The target was a cyclophilin-like domain-containing protein from Thomasclavelia, possibly a single domain of it.

Target sequence: MIGYLVKQNIDKQGKEESKEMIKIKIEINGQMFLATLDDTPTSQALLEKLPMVLTMKELNGNEKFYNLEYSLPVTSQSVNQINKGDLMLFHDNCLVLFYQDFLSKYQYTRIGQIDDAGNINQIVGAGDLVVSFMKYRNGEENGNN

Starting minibinder sequence: QKDKEARKKLYEKFYILLNKLKKLGNKKIEKKFKKFFETFFSKSTGEESFEDFLNELEKFAAYLMAEAKSQ

Co-folded model of the target and the binder:
Amino acid sequence: MIGYLVKQNIDKQGKEESKEMIKIKIEINGQMFLATLDDTPTSQALLEKLPMVLTMKELNGNEKFYNLEYSLPVTSQSVNQINKGDLMLFHDNCLVLFYQDFLSKYQYTRIGQIDDAGNINQIVGAGDLVVSFMKYRNGEENGNN
Amino acid sequence: QKDKEARKKLYEKFYILLNKLKKLGNKKIEKKFKKFFETFFSKSTGEESFEDFLNELEKFAAYLMAEAKSQ
Repeated sequence: MIGYLVKQNIDKQGKEESKEMIKIKIEINGQMFLATLDDTPTSQALLEKLPMVLTMKELNGNEKFYNLEYSLPVTSQSVNQINKGDLMLFHDNCLVLFYQDFLSKYQYTRIGQIDDAGNINQIVGAGDLVVSFMKYRNGEENGNN
Repeated sequence: QKDKEARKKLYEKFYILLNKLKKLGNKKIEKKFKKFFETFFSKSTGEESFEDFLNELEKFAAYLMAEAKSQ
């Protein structure tokens, strides 16, 4: 009886210390943004492809997109609420950066969101947009967090 | 029965959208659209409704048409 109680405490302690924030850098028109990614197979697969520079296309005045030449893991979700700075995957290869708030009936795989996206709609411009996606790495943050 | 009617609507929507894509003259986009449609039938074992696929087909075609603008 006593032995299994000690093992339970050890397991709980190990799980509570696995909290990690996944961050990337996104550069748009000379401005640098931080984005926080969900800890999912999709986000991990995207991280393995960074850095990347994409010429993203405009759609509907609310999103920029790029059709990747490879597939990412898909977790189908009905998405009702789109928020500025949301980063999502349509189908298995269409990377989408949203820059307006709106309701959607389409299914996406959520990847993450730009941390402070309040003015993104003012800097994305009309038409094609060159967007740089980079890993977030800093000696202080790699060792201290 | 209802699935059969939904499939007819899906094929009708597919060919309407495919014809619009063909008018853009971009064979790569056309191939991507056809492949997307075929993937639906490879996975159409009842996990998604045909109405959801109608919406997805329209959205994917919109992405492809926007992509073709930059050729």

Every structure and outcome here came from computational prediction, and none was measured in an experiment.

## Candidate 1: Asn55 to Asp

Asn55, on the binder's third helix, rested against target Tyr106 and was changed to Asp. Predicted affinity stayed about level, and the parent sequence, the best design so far, was kept. Asp55 still touched Tyr106 and added packing and a salt bridge with target Lys105. Exposed charge pairs often yield little, because both partners give up favorable contact with water.

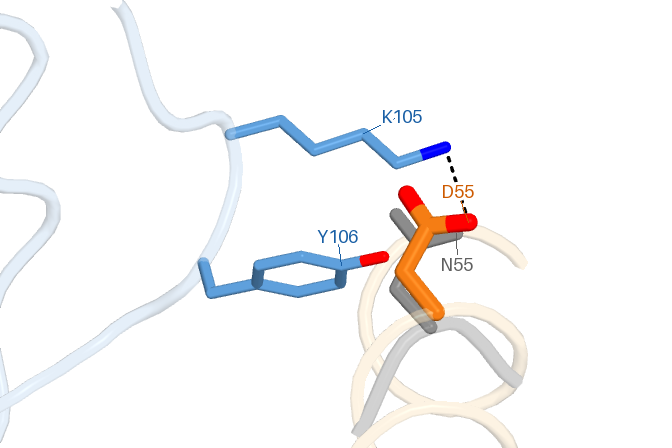
Binder Asn55 to Asp beside target Lys105 and Tyr106, with the old side chain gray, the new one orange and target residues blue. These views use one predicted model apiece and draw its polar contacts as dashes; the description keeps to bonds found in a majority of the models.

## Candidate 2: Tyr63 to Asp

Binder Tyr63, also on helix 3, lay against target Leu59, Glu63, Phe65, Phe90, Cys94 and Val96, and hydrogen-bonded to target Glu63 and Tyr108. Changing it to Asp was strongly disfavored by the calculation. No reliable bound arrangement emerged. Asp probably failed to fill this largely hydrophobic site, and it would also have brought negative charge near the target's Glu63.

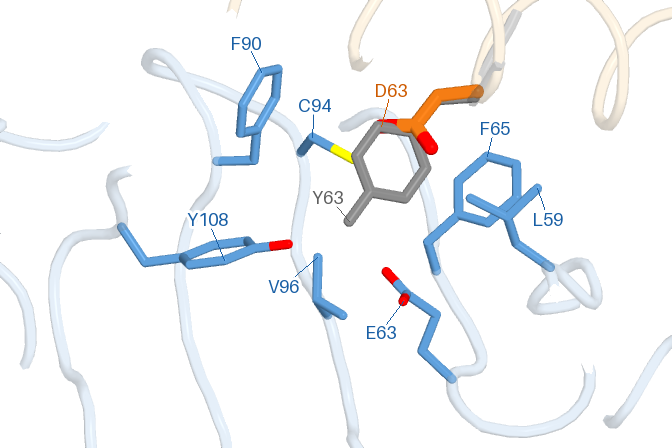
Binder Tyr63 to Asp, laid onto the parent's pose, among target Leu59, Glu63, Phe65, Phe90 and Tyr108.

## Candidate 3: Asp52 to Pro

Asp52 on binder helix 3 only grazed target Gln107. With Pro in its place, the predicted effect was neutral, and the change was not kept. Pro52 was just as peripheral. Binder Asn55 gained a hydrogen bond to the backbone of target Lys105, while binder Tyr63 lost its packing against target Glu63 and its hydrogen bond to target Tyr108. These differences may have offset one another.

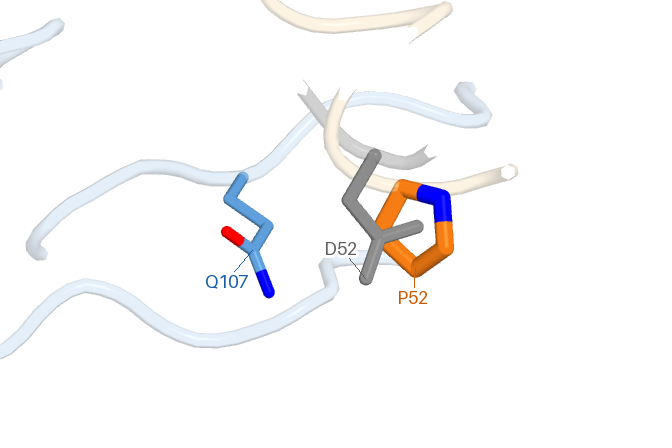
Binder Asp52 to Pro near target Gln107.

## Candidate 4: Leu64 to Asp

Binder Leu64, on helix 3, made only glancing contact with target Asn67. When it became Asp, predicted affinity fell. The binder could no longer be placed on the target with confidence. So slight an original contact hardly explains this, but Leu may have supported the binder's own fold, and Asp is a poorer helix former.

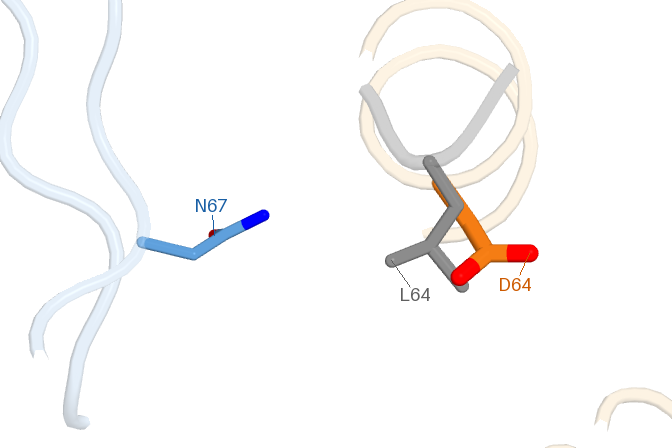
Binder Leu64 to Asp near target Asn67.

## Candidate 5: Positions 32, 36, 56 and 64

This candidate combined Lys32 to Arg and Phe36 to Ile on binder helix 2 with Glu56 to Trp and Leu64 to Phe on helix 3. Lys32 and Leu64 had brushed target Asn67, and Phe36 had leaned on target His91. Glu56 had touched target Phe90 and hydrogen-bonded to the backbone of target Gln107.

The predicted effect was negative. Arg32 just reached target Asn93, Ile36 stayed on His91, and Phe64 had no consistent target contact. Trp56 lay against Phe90 and His91 but lacked the backbone hydrogen bond. That loss is a plausible cause, though the four changes cannot be separated.

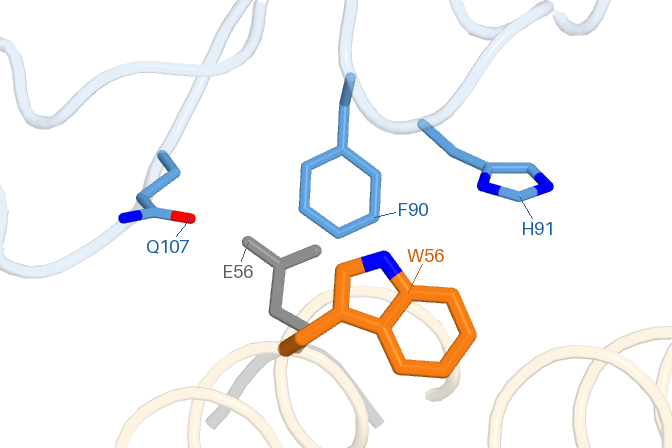
Binder Glu56 to Trp beside target Phe90, His91 and Gln107.

## Candidate 6: Glu56 to Gln

Binder Glu56, which met target Phe90 and the backbone of target Gln107, was next changed alone to Gln. Predicted affinity rose sharply, and this became the parent sequence. Gln56 kept both interactions and also packed against Gln107. Gln has nearly the shape of Glu, but it is uncharged and can donate hydrogen bonds as well as accept them. It was probably less costly to bury between an aromatic ring and the target backbone.

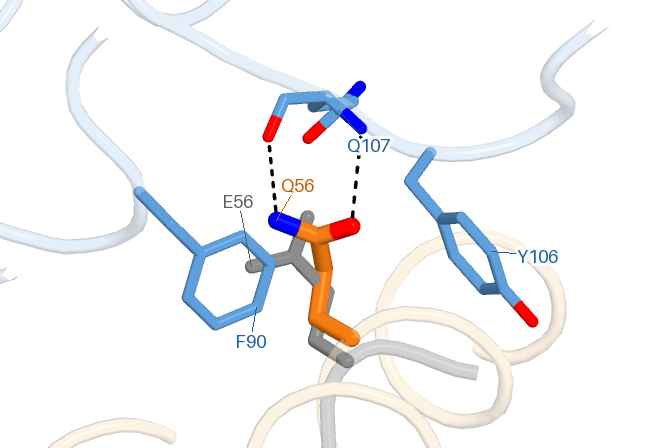
Binder Glu56 to Gln beside target Phe90, Tyr106 and Gln107.

## Candidate 7: Ala66 to Lys and Glu67 to Phe

Both of these neighbors on binder helix 3 touched target Phe65, and Glu67 also hydrogen-bonded to target Asn67. The calculation strongly disfavored changing Ala66 to Lys together with Glu67 to Phe. Lys66 still met Phe65, but Phe67 lay against target Lys57, Tyr66 and Asn67 without the hydrogen bond. The binder shifted, and its Glu58 lost a salt bridge to target Lys105. The added bulk may have been incompatible with the helix's earlier seating.

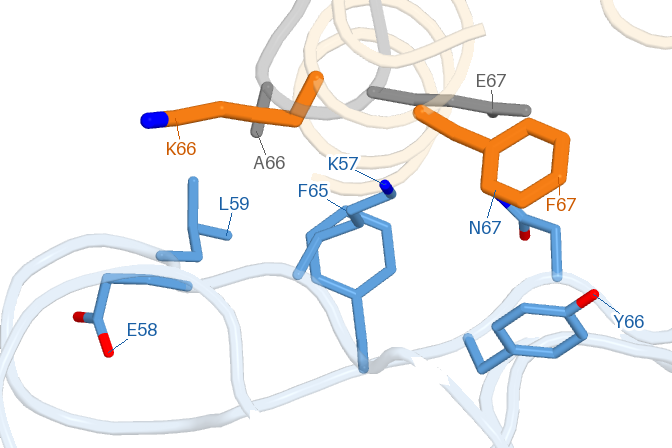
Binder Ala66 to Lys and Glu67 to Phe near target Lys57, Phe65, Tyr66 and Asn67.

## Candidate 8: Lys59 to Val and Phe60 to Val

In the middle of binder helix 3, Lys59 formed a salt bridge with target Glu63 and touched target Phe90 and Tyr106, while Phe60 covered target Phe90 and His91. With both changed to Val, predicted affinity fell steeply. The resulting complex was too uncertain to read contacts from. Val is short and branches near the backbone, so the pair probably reached the aromatic surface poorly and may have weakened the helix.

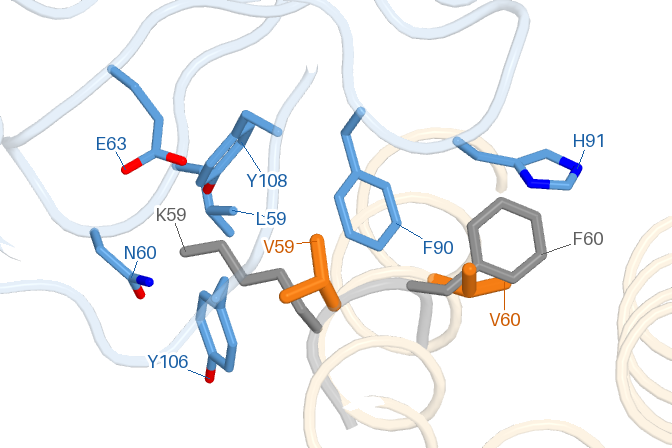
Binder Lys59 to Val and Phe60 to Val near target Glu63, Phe90, His91 and Tyr106.

## Candidate 9: Asn55 to Asp and Phe60 to Tyr

Binder Asn55 now touched target Lys105 and Tyr106, and binder Phe60 sat against target Phe90 and His91. Changing Asn55 to Asp and Phe60 to Tyr was favored by the calculation, and both changes joined Gln56 in the parent sequence.

The new residues preserved that packing. Asp55 formed a salt bridge with Lys105, while binder Glu58 lost its own. Since Asp55 had been neutral in candidate 1, Tyr60 or the combination may have been responsible, but that earlier comparison used a different parent sequence.

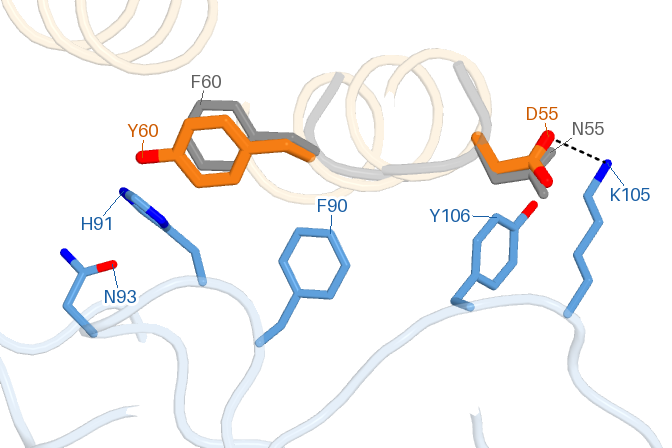
Binder Asn55 to Asp and Phe60 to Tyr with target Phe90, His91, Asn93, Lys105 and Tyr106.

## Candidate 10: Phe36 to Asn and Ser70 to Tyr

Binder Phe36, which rested on target His91, became Asn. Binder Ser70, which touched target Lys57 and hydrogen-bonded to target Asp128 from the end of helix 3, became Tyr. The predicted effect was strongly negative. Asn36 exchanged packing for a hydrogen bond to His91, and Tyr70 stayed against Lys57 but lost the bond to Asp128. Either less nonpolar cover on His91 or a bulky ring at position 70 could have been responsible.

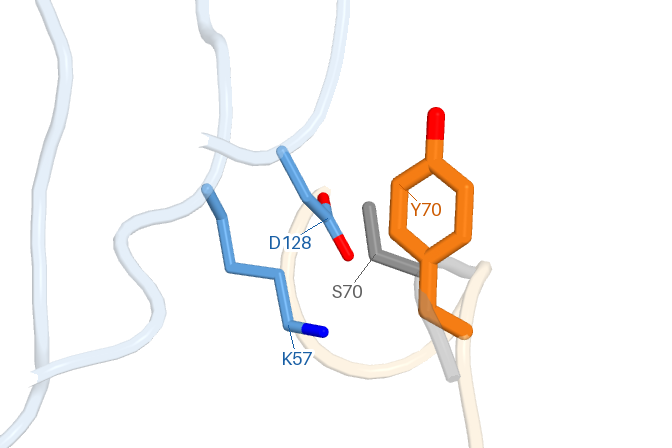
Binder Ser70 to Tyr beside target Lys57 and Asp128.

## Candidate 11: Phe36 to Met

Here binder Phe36, the helix 2 partner of target His91, was changed alone to Met. The calculation had no clear preference, so Phe stayed. Met36 also lay against His91, and binder Tyr60 gained a hydrogen bond to target Asn93. A flexible nonpolar side chain apparently served as well as an aromatic ring.

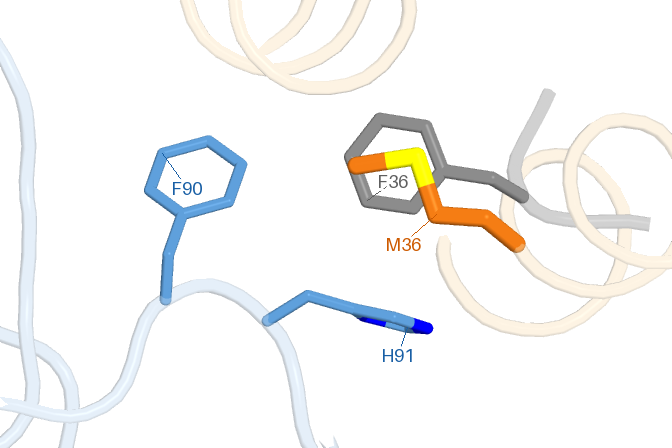
Binder Phe36 to Met near target Phe90 and His91.

## Candidate 12: Ala62 to Glu

Ala62 on binder helix 3 touched target Leu59. Changing it to Glu left predicted affinity essentially unchanged, and the parent sequence stood. Glu62 gave up that contact and hydrogen-bonded to target Asn60, which suggests an even trade of a small hydrophobic contact for a polar one.

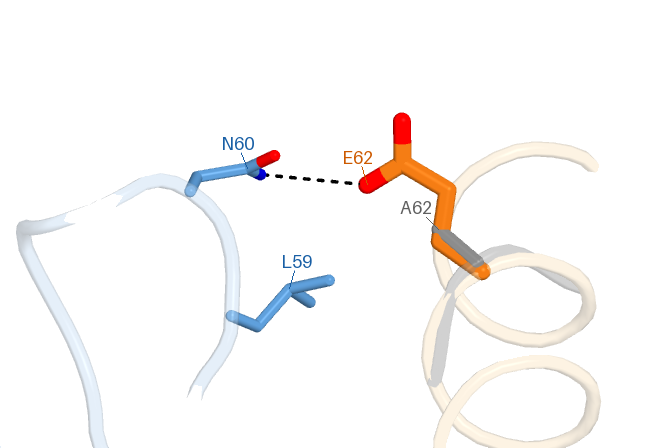
Binder Ala62 to Glu beside target Leu59 and Asn60.

## Candidate 13: Ser70 to Asp

Binder Ser70, lying against target Lys57 and hydrogen-bonded to target Asp128, was changed to Asp. The predicted effect was negligible, and Ser was retained. Asp70 formed a salt bridge with Lys57 but also sat close to the negative charge of Asp128. Attraction and repulsion may have roughly cancelled.

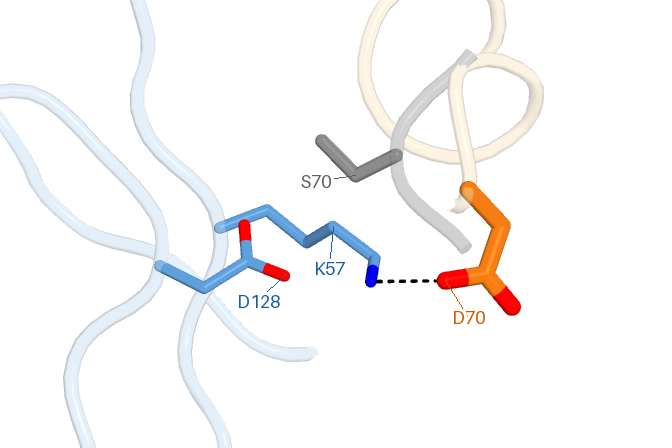
Binder Ser70 to Asp with target Lys57 and Asp128.

## Candidate 14: Ala66 to Gln

Binder Ala66 set its methyl group against target Phe65. A change to Gln was neither favored nor disfavored by the calculation and was not carried forward. Gln66 kept the Phe65 contact and hydrogen-bonded to the backbone of target Glu58, but binder Glu67 lost contact with Phe65. The new bond may only have repaid that loss and the cost of ordering a longer side chain.

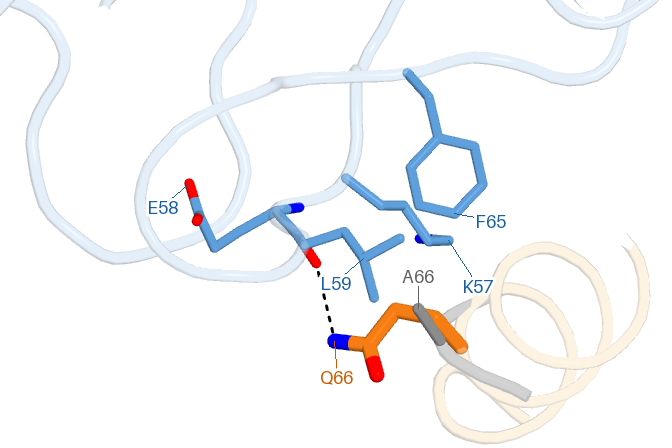
Binder Ala66 to Gln among target Lys57, Glu58, Leu59 and Phe65.

## Candidate 15: Positions 32, 36, 59 and 66

The binder changes were Lys32 to Arg, Phe36 to Met, Lys59 to Gln and Ala66 to Val. Lys32 had skimmed target Asn67, Phe36 had touched target His91, and Ala66 had touched target Phe65. Lys59 had paired with the charge of target Glu63 while lying along target Phe90 and Tyr106. Predicted affinity rose, and all four changes entered the parent sequence.

Arg32 formed a salt bridge with target Asp92 and packed against target Asn93, and Met36 stayed on His91. Gln59 lost the salt bridge but kept both aromatic contacts, while Val66 reached target Lys57 as well as Phe65. Elsewhere in the binder, Tyr60 gained a hydrogen bond to target Asn93, Tyr63 lost its bond to target Tyr108, and Glu67 came away from target Phe65.

Met36 alone had been neutral, so the gain probably involved the other changes, perhaps through the added reach of Arg32 or Val66. None of those was isolated, and Arg32 had also appeared in the disfavored candidate 5.

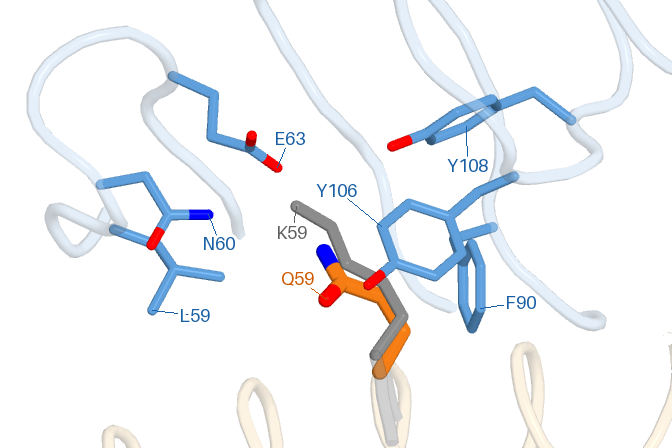
Binder Lys59 to Gln near target Glu63, Phe90, Tyr106 and Tyr108.

## Candidate 16: Gln1 to Met and Phe14 to Leu

Neither Gln1, in the loop at the binder's N terminus, nor Phe14, on helix 1, had any lasting contact with the target. Changing Gln1 to Met and Phe14 to Leu had a negative predicted effect, and the parent sequence was kept. The new residues did not engage the target either, so contacts do not explain the result. Altered packing within the binder is one possibility.

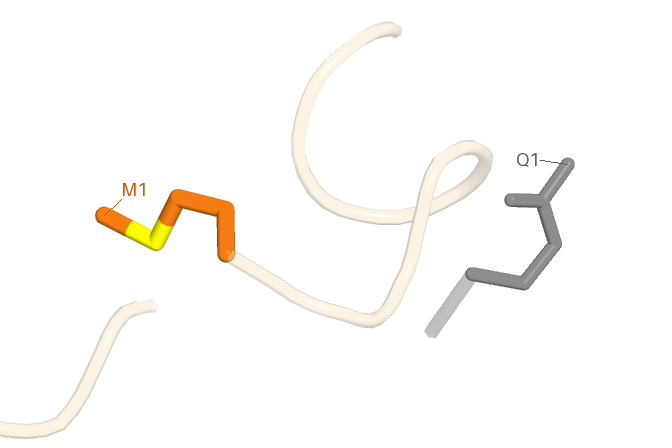
Binder Gln1 to Met, with the old binder laid onto the new pose and no target residue close enough to draw.

## The resulting design and what the predictions favor

Candidate 15 was the best design overall, and the calculation strongly favored it over the start. It carried Lys32 to Arg, Phe36 to Met, Asn55 to Asp, Glu56 to Gln, Lys59 to Gln, Phe60 to Tyr and Ala66 to Val, and its interface was predicted with confidence.

Final sequence: QKDKEARKKLYEKFYILLNKLKKLGNKKIEKRFKKMFETFFSKSTGEESFEDFLDQLEQYAAYLMVEAKSQ

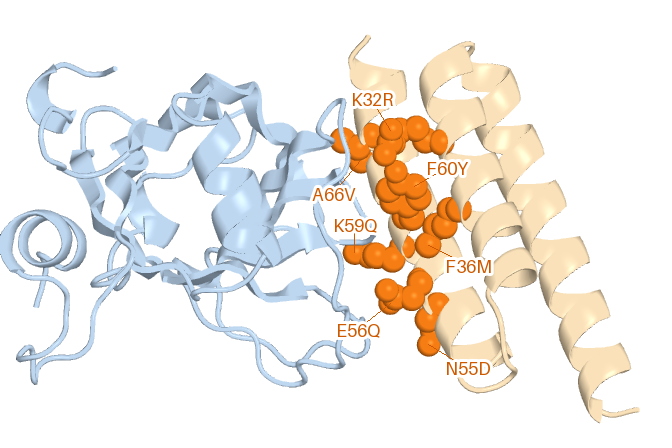
The whole final complex, with the target pale blue, the binder pale orange and side chains that differ from the start as orange spheres.

The predictions favored a binder whose third helix covered the target's Phe65, Phe90 and Tyr106. Binder Tyr63 appeared to be the anchor, filling a hydrophobic site while hydrogen-bonding to target Glu63. The clearest single gain came from a neutral amide, Gln, at binder position 56 beside the backbone of target Gln107. Around these, the favored binders had an aromatic ring at 60, a long side chain at 59 that did not need a charge, Ala or Val at 66, and Glu at 67 to hydrogen-bond with target Asn67.

Binder helix 2 added Phe or Met at 36 against target His91. In the best design it also supplied Lys28 and Arg32, opposite target Glu69 and Asp92. Binder positions 55, 62, 66 and 70 tolerated new polar contacts, but none of these alone raised predicted affinity.

The predictions argued against Asp at binder position 63 or 64. They also disfavored the pairs Val59 with Val60, Lys66 with Phe67, and Asn36 with Tyr70, as well as the combination containing Trp56, although no single member of these sets could be blamed. Even the distant pair Met1 and Leu14 lowered predicted affinity, so binder positions away from the interface should not be assumed free to vary.